Interviewer: The target is archaeal large ribosomal subunit protein uL29: MAKLKKNKIKEMSLDEKMKKLEEYKSELAYQRSLLATGNTTDSPGKIGSLKKTIARLKTFINLDLREEQYM

The starting nanobody, numbered sequentially, is: QVQLQESGGGLVQAGGSLRLTCALSERTDGVLKVGWFRQPPGKEREFVASLIWVTEAPHYTDSVKGRFTISRDNAENTLYLQMNSLKTEDTAVYYCAAVAFLPSNPDERELYWGQGTQVTVSS

Here is the predicted structure of the unmutated complex.
């Protein structure tokens, strides 16, 4: 999966952000399972990049929802 | 529609613990935020805790911070409230709630409520 920049995330709808978050979480779990079974990841920095992108997505999702009018 | 069912209420002595469970069912793929409210005897329903569904970011009212923990189960569409160090003033009917997309219009939101579960803390 390609790294998402802040500007691309800002342009995404909430639904798109939520879908991408689940995609990246699944990819992170896959990369971790490769390490656990003795295989190498696709690249040494991919797990770190996925973690950073996941954190960035969570920040923008939390911003979108903190002002939710019903809660 | 999102359907909510609370369980886990009961009678407990002050200082004790309870865990409330809220099962979400029917249409859960549009859930955005979930939470717990409570209605003490003779008082208005008040906010207790909330959780952003996909990020699991929690928020608490001041009177429960450090004693209550809101969480969810990723696999089972279940919301929890772990209540520790219970006080008599925690006595209330506890309601779970969810905010979700309307299926017909994702720009609109609707709030769904469970029917409540009684928590009684005796001294």
């Amino acid at each position: 999966m390609a790294k998402l920049k802040k500007n691309k995330i800002k342009e995404m709808s909430l639904d798109e952000k939520m879908k991408k978050l689940e995609e990246y979480k699944s990819e992170l779990a896959y990369q971790r399972s490769l390490l656990a079974t003795g295989n190498t990841t696709d690249s040494p920095g991919k797990i770190g990049s996925l973690k950073k992108t996941i954190a960035r997505l969570k920040t923008f999702i939390n911003l979108d929802l903190r002002e939710e009018q019903y809660m | 529609q999102v359907q909510l069912q609370e369980s886990g209420g009961g009678l407990v002595q002050a200082g004790g613990s309870l865990r409330l469970t809220c099962a979400l069912s029917e249409r859960t793929d549009g859930v955005l935020k979930v939470g717990w409210f409570r209605q003490p005897p003779g008082k208005e329903r008040e906010f207790v805790a909330s959780l952003i569904w996909v990020t699991e970011a929690p928020h608490y009212t001041d009177s429960v911070k450090g004693r209550f923990t809101i969480s969810r189960d990723n696999a089972e569409n279940t919301l929890y409230l772990q209540m520790n160090s219970l006080k008599t003033e925690d006595t209330a009917v506890y309601y779970c709630a969810a905010v979700a997309f309307l299926p017909s219009n994702p720009d609109e939101r609707e709030l769904y409520w469970g029917q409540g579960t009684q928590v009684t803390v005796s001294s």

Designer: All structures and binding effects here are model predictions, and experiments might show otherwise.

Interviewer: The binder's G35, in CDR1, only grazes target M71. Can the G35→L variant out-bind the parent?

Designer: No, it is predicted to fall short, with no reliable pose. Leucine may need room that glycine leaves free.

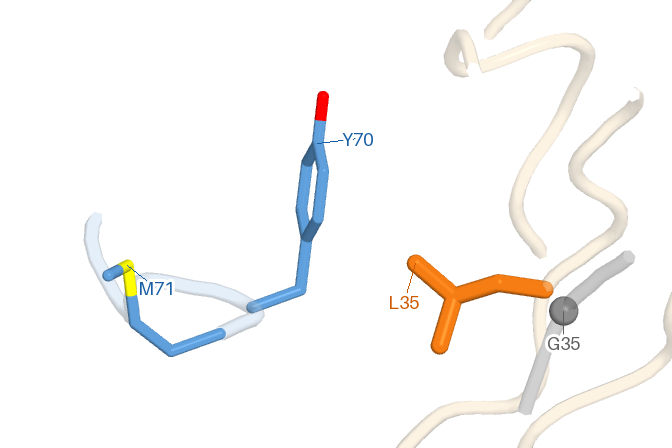
G35→L near target Y70 and M71, with the old side chain gray, the new one orange and target residues blue. In every panel, a dashed line is a polar contact in that particular model; the description keeps to bonds found in a majority of the models.

Interviewer: K33, in CDR1, hydrogen-bonds to the target's L65 backbone and rests against M71. Is K33→Y likely to be harmful?

Designer: Yes, likely very harmful, and no convincing pose emerges. A rigid ring probably cannot follow lysine's flexible path to that backbone.

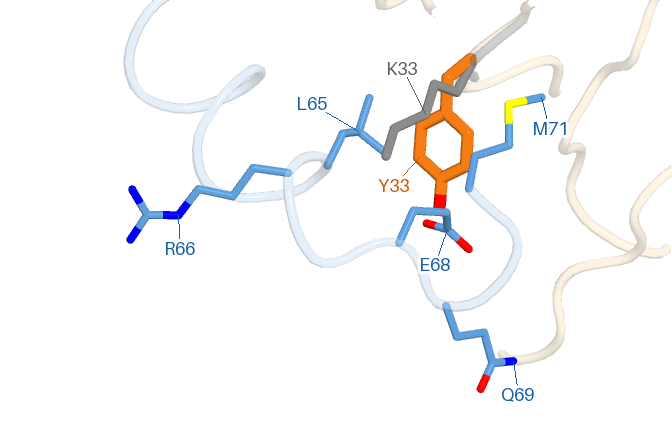
K33→Y overlaid on the parent's pose, near target L65 and M71.

Interviewer: F101, in CDR3, has no lasting target contact. Would the F101→L variant bind less well?

Designer: No, it is predicted to bind about as well. Leucine makes no steady contact either, though binder K33 gains packing against target L65. The parent stays.

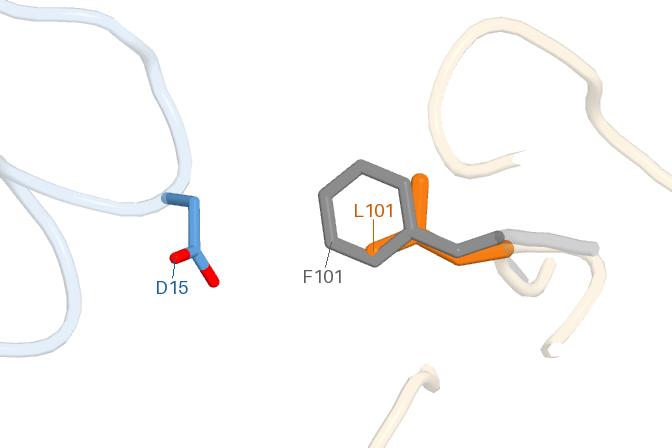
F101→L with target D15.

Interviewer: R109, in CDR3, lies against target E68 and Y70 and forms a salt bridge with E68. After R109→V, does binding go down?

Designer: Yes, predicted binding drops sharply, leaving no dependable pose. Short, uncharged valine cannot pair with glutamate, which may explain it.

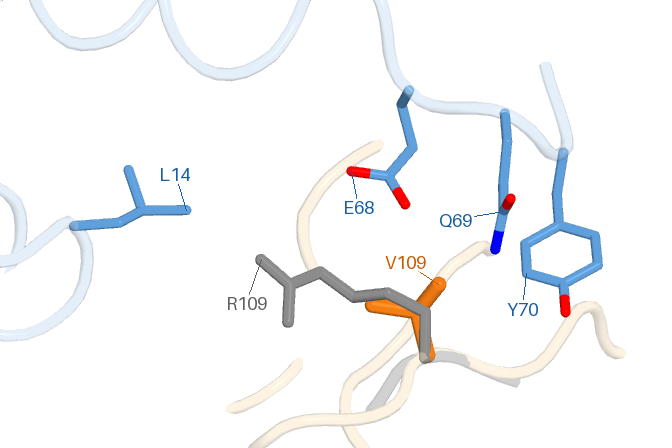
R109→V overlaid on the parent's pose, near target E68 and Y70.

Interviewer: A57, in CDR2, just brushes target N62. Can I order A57→D without worrying about losing binding?

Designer: On the prediction, yes, binding should improve. Aspartate sits against N62 and forms a salt bridge with target R66, so the gain plausibly comes from pairing with that positive charge. This becomes the parent.

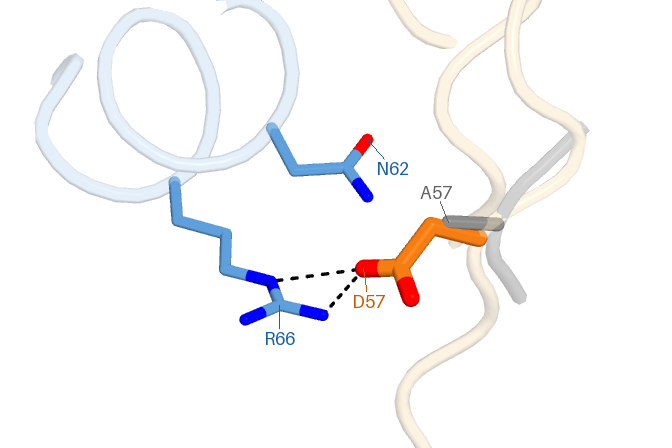
A57→D with target N62 and R66.

Interviewer: With D57 in place, K33 still meets the target's L65 backbone and M71. Is binding impaired by K33→Y?

Designer: Yes, badly impaired in the prediction, again without a credible pose. The added salt bridge apparently cannot make up for losing lysine.

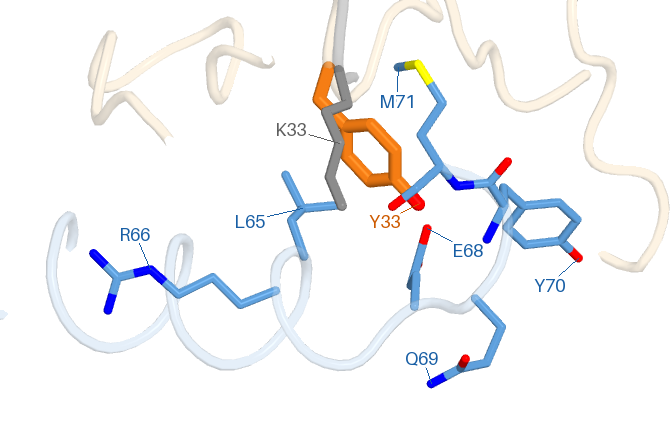
K33→Y overlaid on the D57 parent's pose, near target L65 and M71.

Interviewer: V99, in CDR3, touches target Y70 and M71. Can the V99→Y variant out-bind the parent?

Designer: Yes, it is predicted to. Tyrosine lies against target E68 and Y70 and hydrogen-bonds to E68, so its broad ring and polar tip seem to suit this loop. Elsewhere, binder K33 bonds to the target's Y70 backbone, F47 meets M71 and S50 bonds to R66, while R109 leaves Y70. Y99 is carried forward.

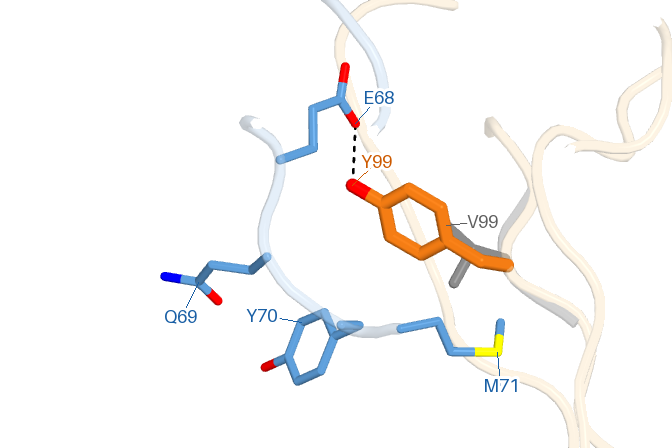
V99→Y with target E68, Y70 and M71.

Interviewer: K33 now bonds to the backbone of target L65 and Y70, and presses on L65 and M71. Is K33→Y likely to be harmful here?

Designer: Yes, likely very harmful, with no trustworthy pose. Lysine's amine can donate hydrogen bonds to several backbone carbonyls at once, which tyrosine's hydroxyl cannot.

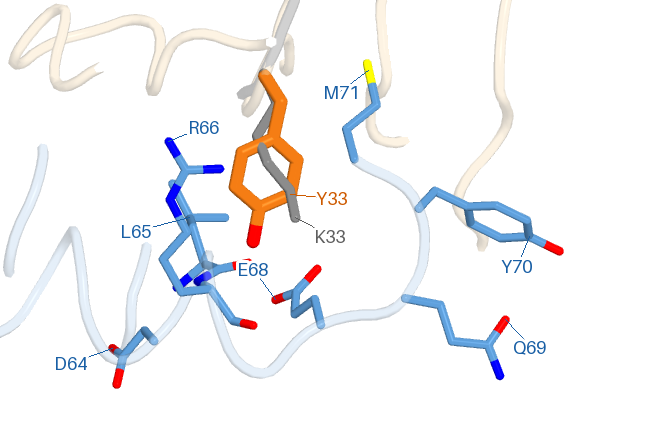
K33→Y overlaid on the Y99 parent's pose, near target L65, Y70 and M71.

Interviewer: F101 still has no steady target contact. Would F101→L bind less well than this parent?

Designer: No, this time it is predicted to bind better, and it becomes the parent. Leucine also stays clear of the target, but binder K33 gains a bond to the target's Q69 backbone. The effect may be indirect, and the contacts don't explain why it depends on the parent.

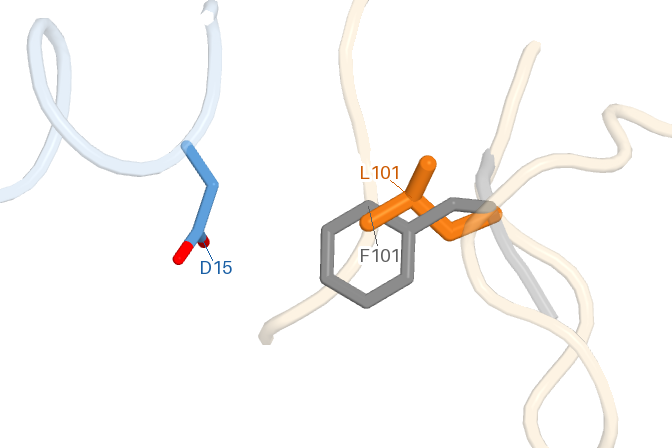
F101→L in the Y99 parent, with target D15.

Interviewer: L32, in CDR1, nestles against target M18 and L65. After L32→I, does binding go down?

Designer: Yes, predicted binding falls steeply, and no reliable pose is found. Isoleucine is similarly hydrophobic but branches nearer the backbone, so shape probably matters here.

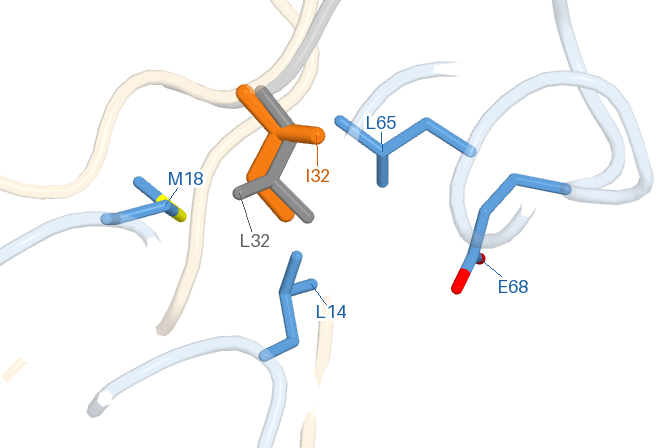
L32→I with target M18 and L65.

Interviewer: T55, in CDR2, fits against target K58, I61 and N62 and hydrogen-bonds to N62. Can I order T55→M without risking binding?

Designer: No, binding likely drops a long way. Methionine touches K58 and N62 but loses I61 and the hydrogen bond. Other contacts rearrange, with binder K33 losing its bond to target Q69. A long side chain without a hydroxyl seems a poor fit.

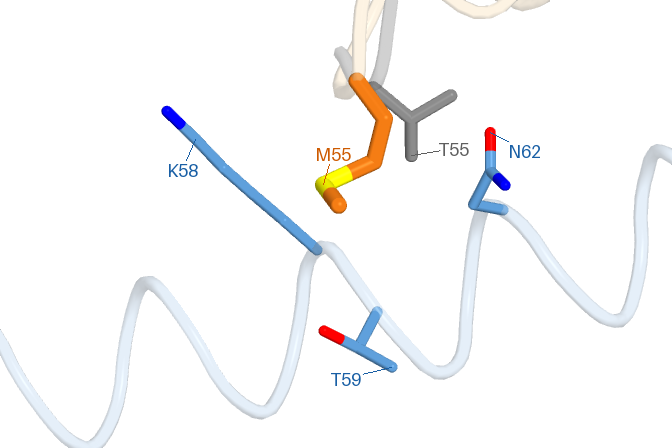
T55→M near target K58 and N62, with the parent overlaid on the new pose.

Interviewer: Back at L32, beside target M18 and L65, is binding impaired by L32→M?

Designer: Yes, severely, in the prediction. Methionine keeps L65 but trades M18 for target L14, and binder K33 loses its bonds to the E68 and Q69 backbone. Leucine's shape may help position the neighboring lysine.

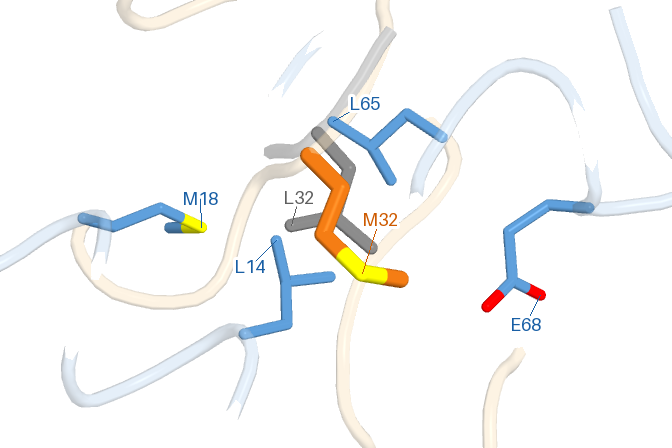
L32→M with target L14, M18 and L65.

Interviewer: S50, in CDR2, hydrogen-bonds to target R66 and the M71 backbone, and also packs against M71. Can the S50→V variant out-bind the parent?

Designer: No, it is predicted to fall far short. Valine keeps the packing but can make neither side-chain hydrogen bond, and binder K33 loses its bond to target Q69. Binder Y99 and L111 gain contact with M71, which apparently cannot replace the hydroxyl.

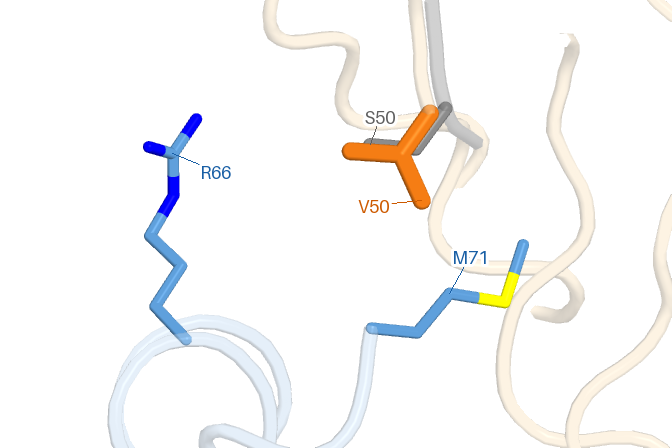
S50→V with target R66 and M71.

Interviewer: R109 now holds just its salt bridge to target E68. Is R109→H likely to be harmful?

Designer: Yes, likely very harmful. Histidine makes no lasting target contact, and binder K33 loses its bonds to the E68 and Q69 backbone. Like valine, histidine is shorter than arginine, and it is mostly uncharged, so reach and charge both appear important.

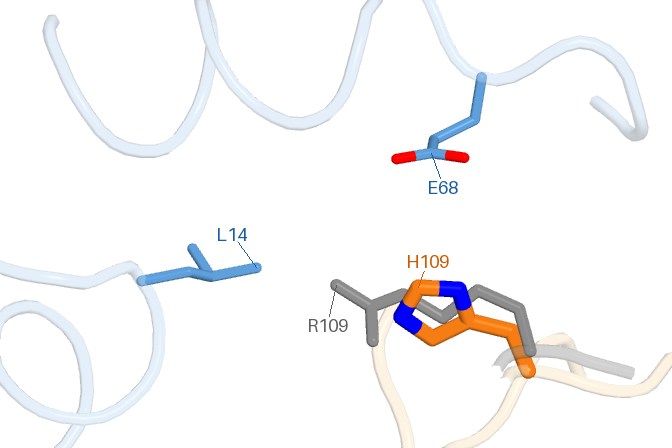
R109→H with target L14 and E68.

Interviewer: Returning to T55, against target K58, I61 and N62, would the T55→S variant bind less well?

Designer: Yes, it is predicted to bind much less well. Serine keeps the N62 contact and hydrogen bond but loses K58 and I61. Amid other shifts, binder K33 loses its bond to target Q69. The hydroxyl alone seems insufficient without threonine's methyl group.

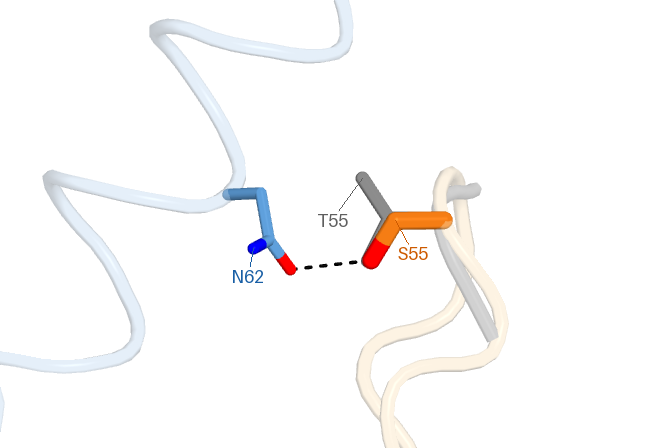
T55→S near target N62, with the parent overlaid on the new pose.

Interviewer: K33 bonds to the backbone of target L65, E68 and Q69, and lies along L65 and M71. After K33→N, does binding go down?

Designer: Yes, predicted binding goes far down. Asparagine keeps only the M71 contact, while binder F37 loses M71 and Y99 loses its packing on E68. Asparagine can donate hydrogen bonds, but probably lacks the length and charge this site favors.

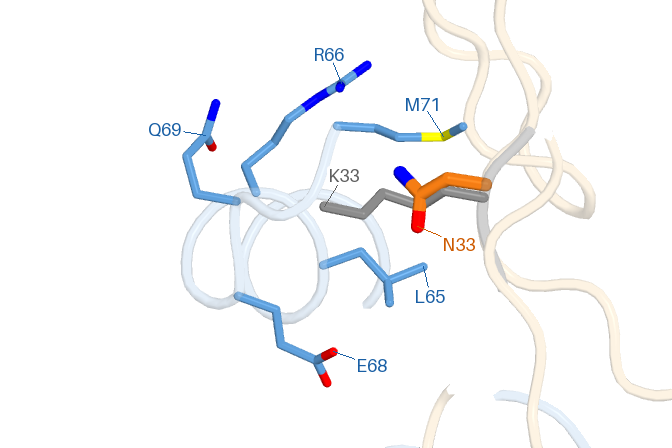
K33→N with target L65, E68, Q69 and M71.

Interviewer: Given T55's packing on target K58, I61 and N62, and its bond to N62, can I order T55→Q without worry?

Designer: No, binding likely drops heavily, and there is no convincing pose. Glutamine is polar but long, and probably cannot supply threonine's compact pairing of methyl and hydroxyl.

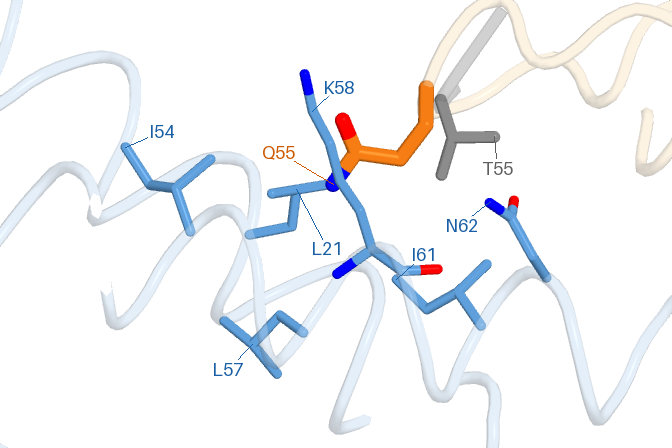
T55→Q overlaid on the parent's pose, near target K58, I61 and N62.

Interviewer: Which design comes out best?

Designer: The one carrying A57→D, V99→Y and F101→L. It is predicted to bind far better than the start, with moderate confidence in its interface.

Its sequence is: QVQLQESGGGLVQAGGSLRLTCALSERTDGVLKVGWFRQPPGKEREFVASLIWVTEDPHYTDSVKGRFTISRDNAENTLYLQMNSLKTEDTAVYYCAAYALLPSNPDERELYWGQGTQVTVSS

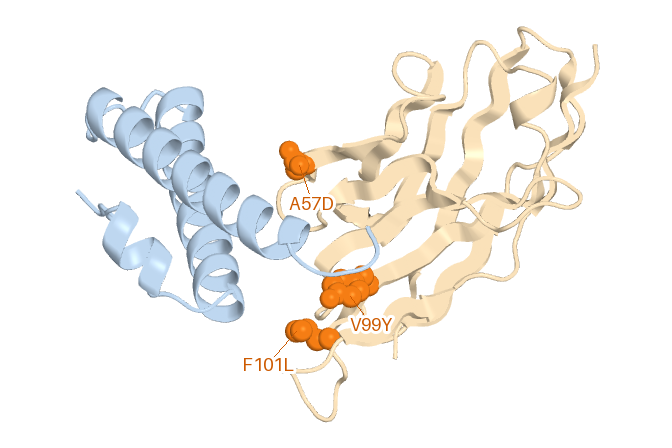
The final complex, with the target pale blue, the binder pale orange and the changed side chains as orange spheres.

Interviewer: What does this target want from a binder?

Designer: The predictions favor a close fit to its helices and the loop at its end. On the helices, that means binder leucine at 32 against M18 and L65, threonine at 55 against K58, I61 and N62, and aspartate at 57 pairing with R66. Binder I52 and V54 add hydrophobic packing, though neither is varied here.

Along the target's end, they favor lysine at binder position 33 to bond with the backbone, serine at 50 for R66 and M71, tyrosine at 99 against E68 and Y70, and arginine at 109 pairing with E68. Leucine at 101 helps only in the later parent, apparently indirectly.

They disfavor bulk at 35, losing the long cations at 33 and 109 or the hydroxyl at 50, and even conservative swaps at 32 and 55.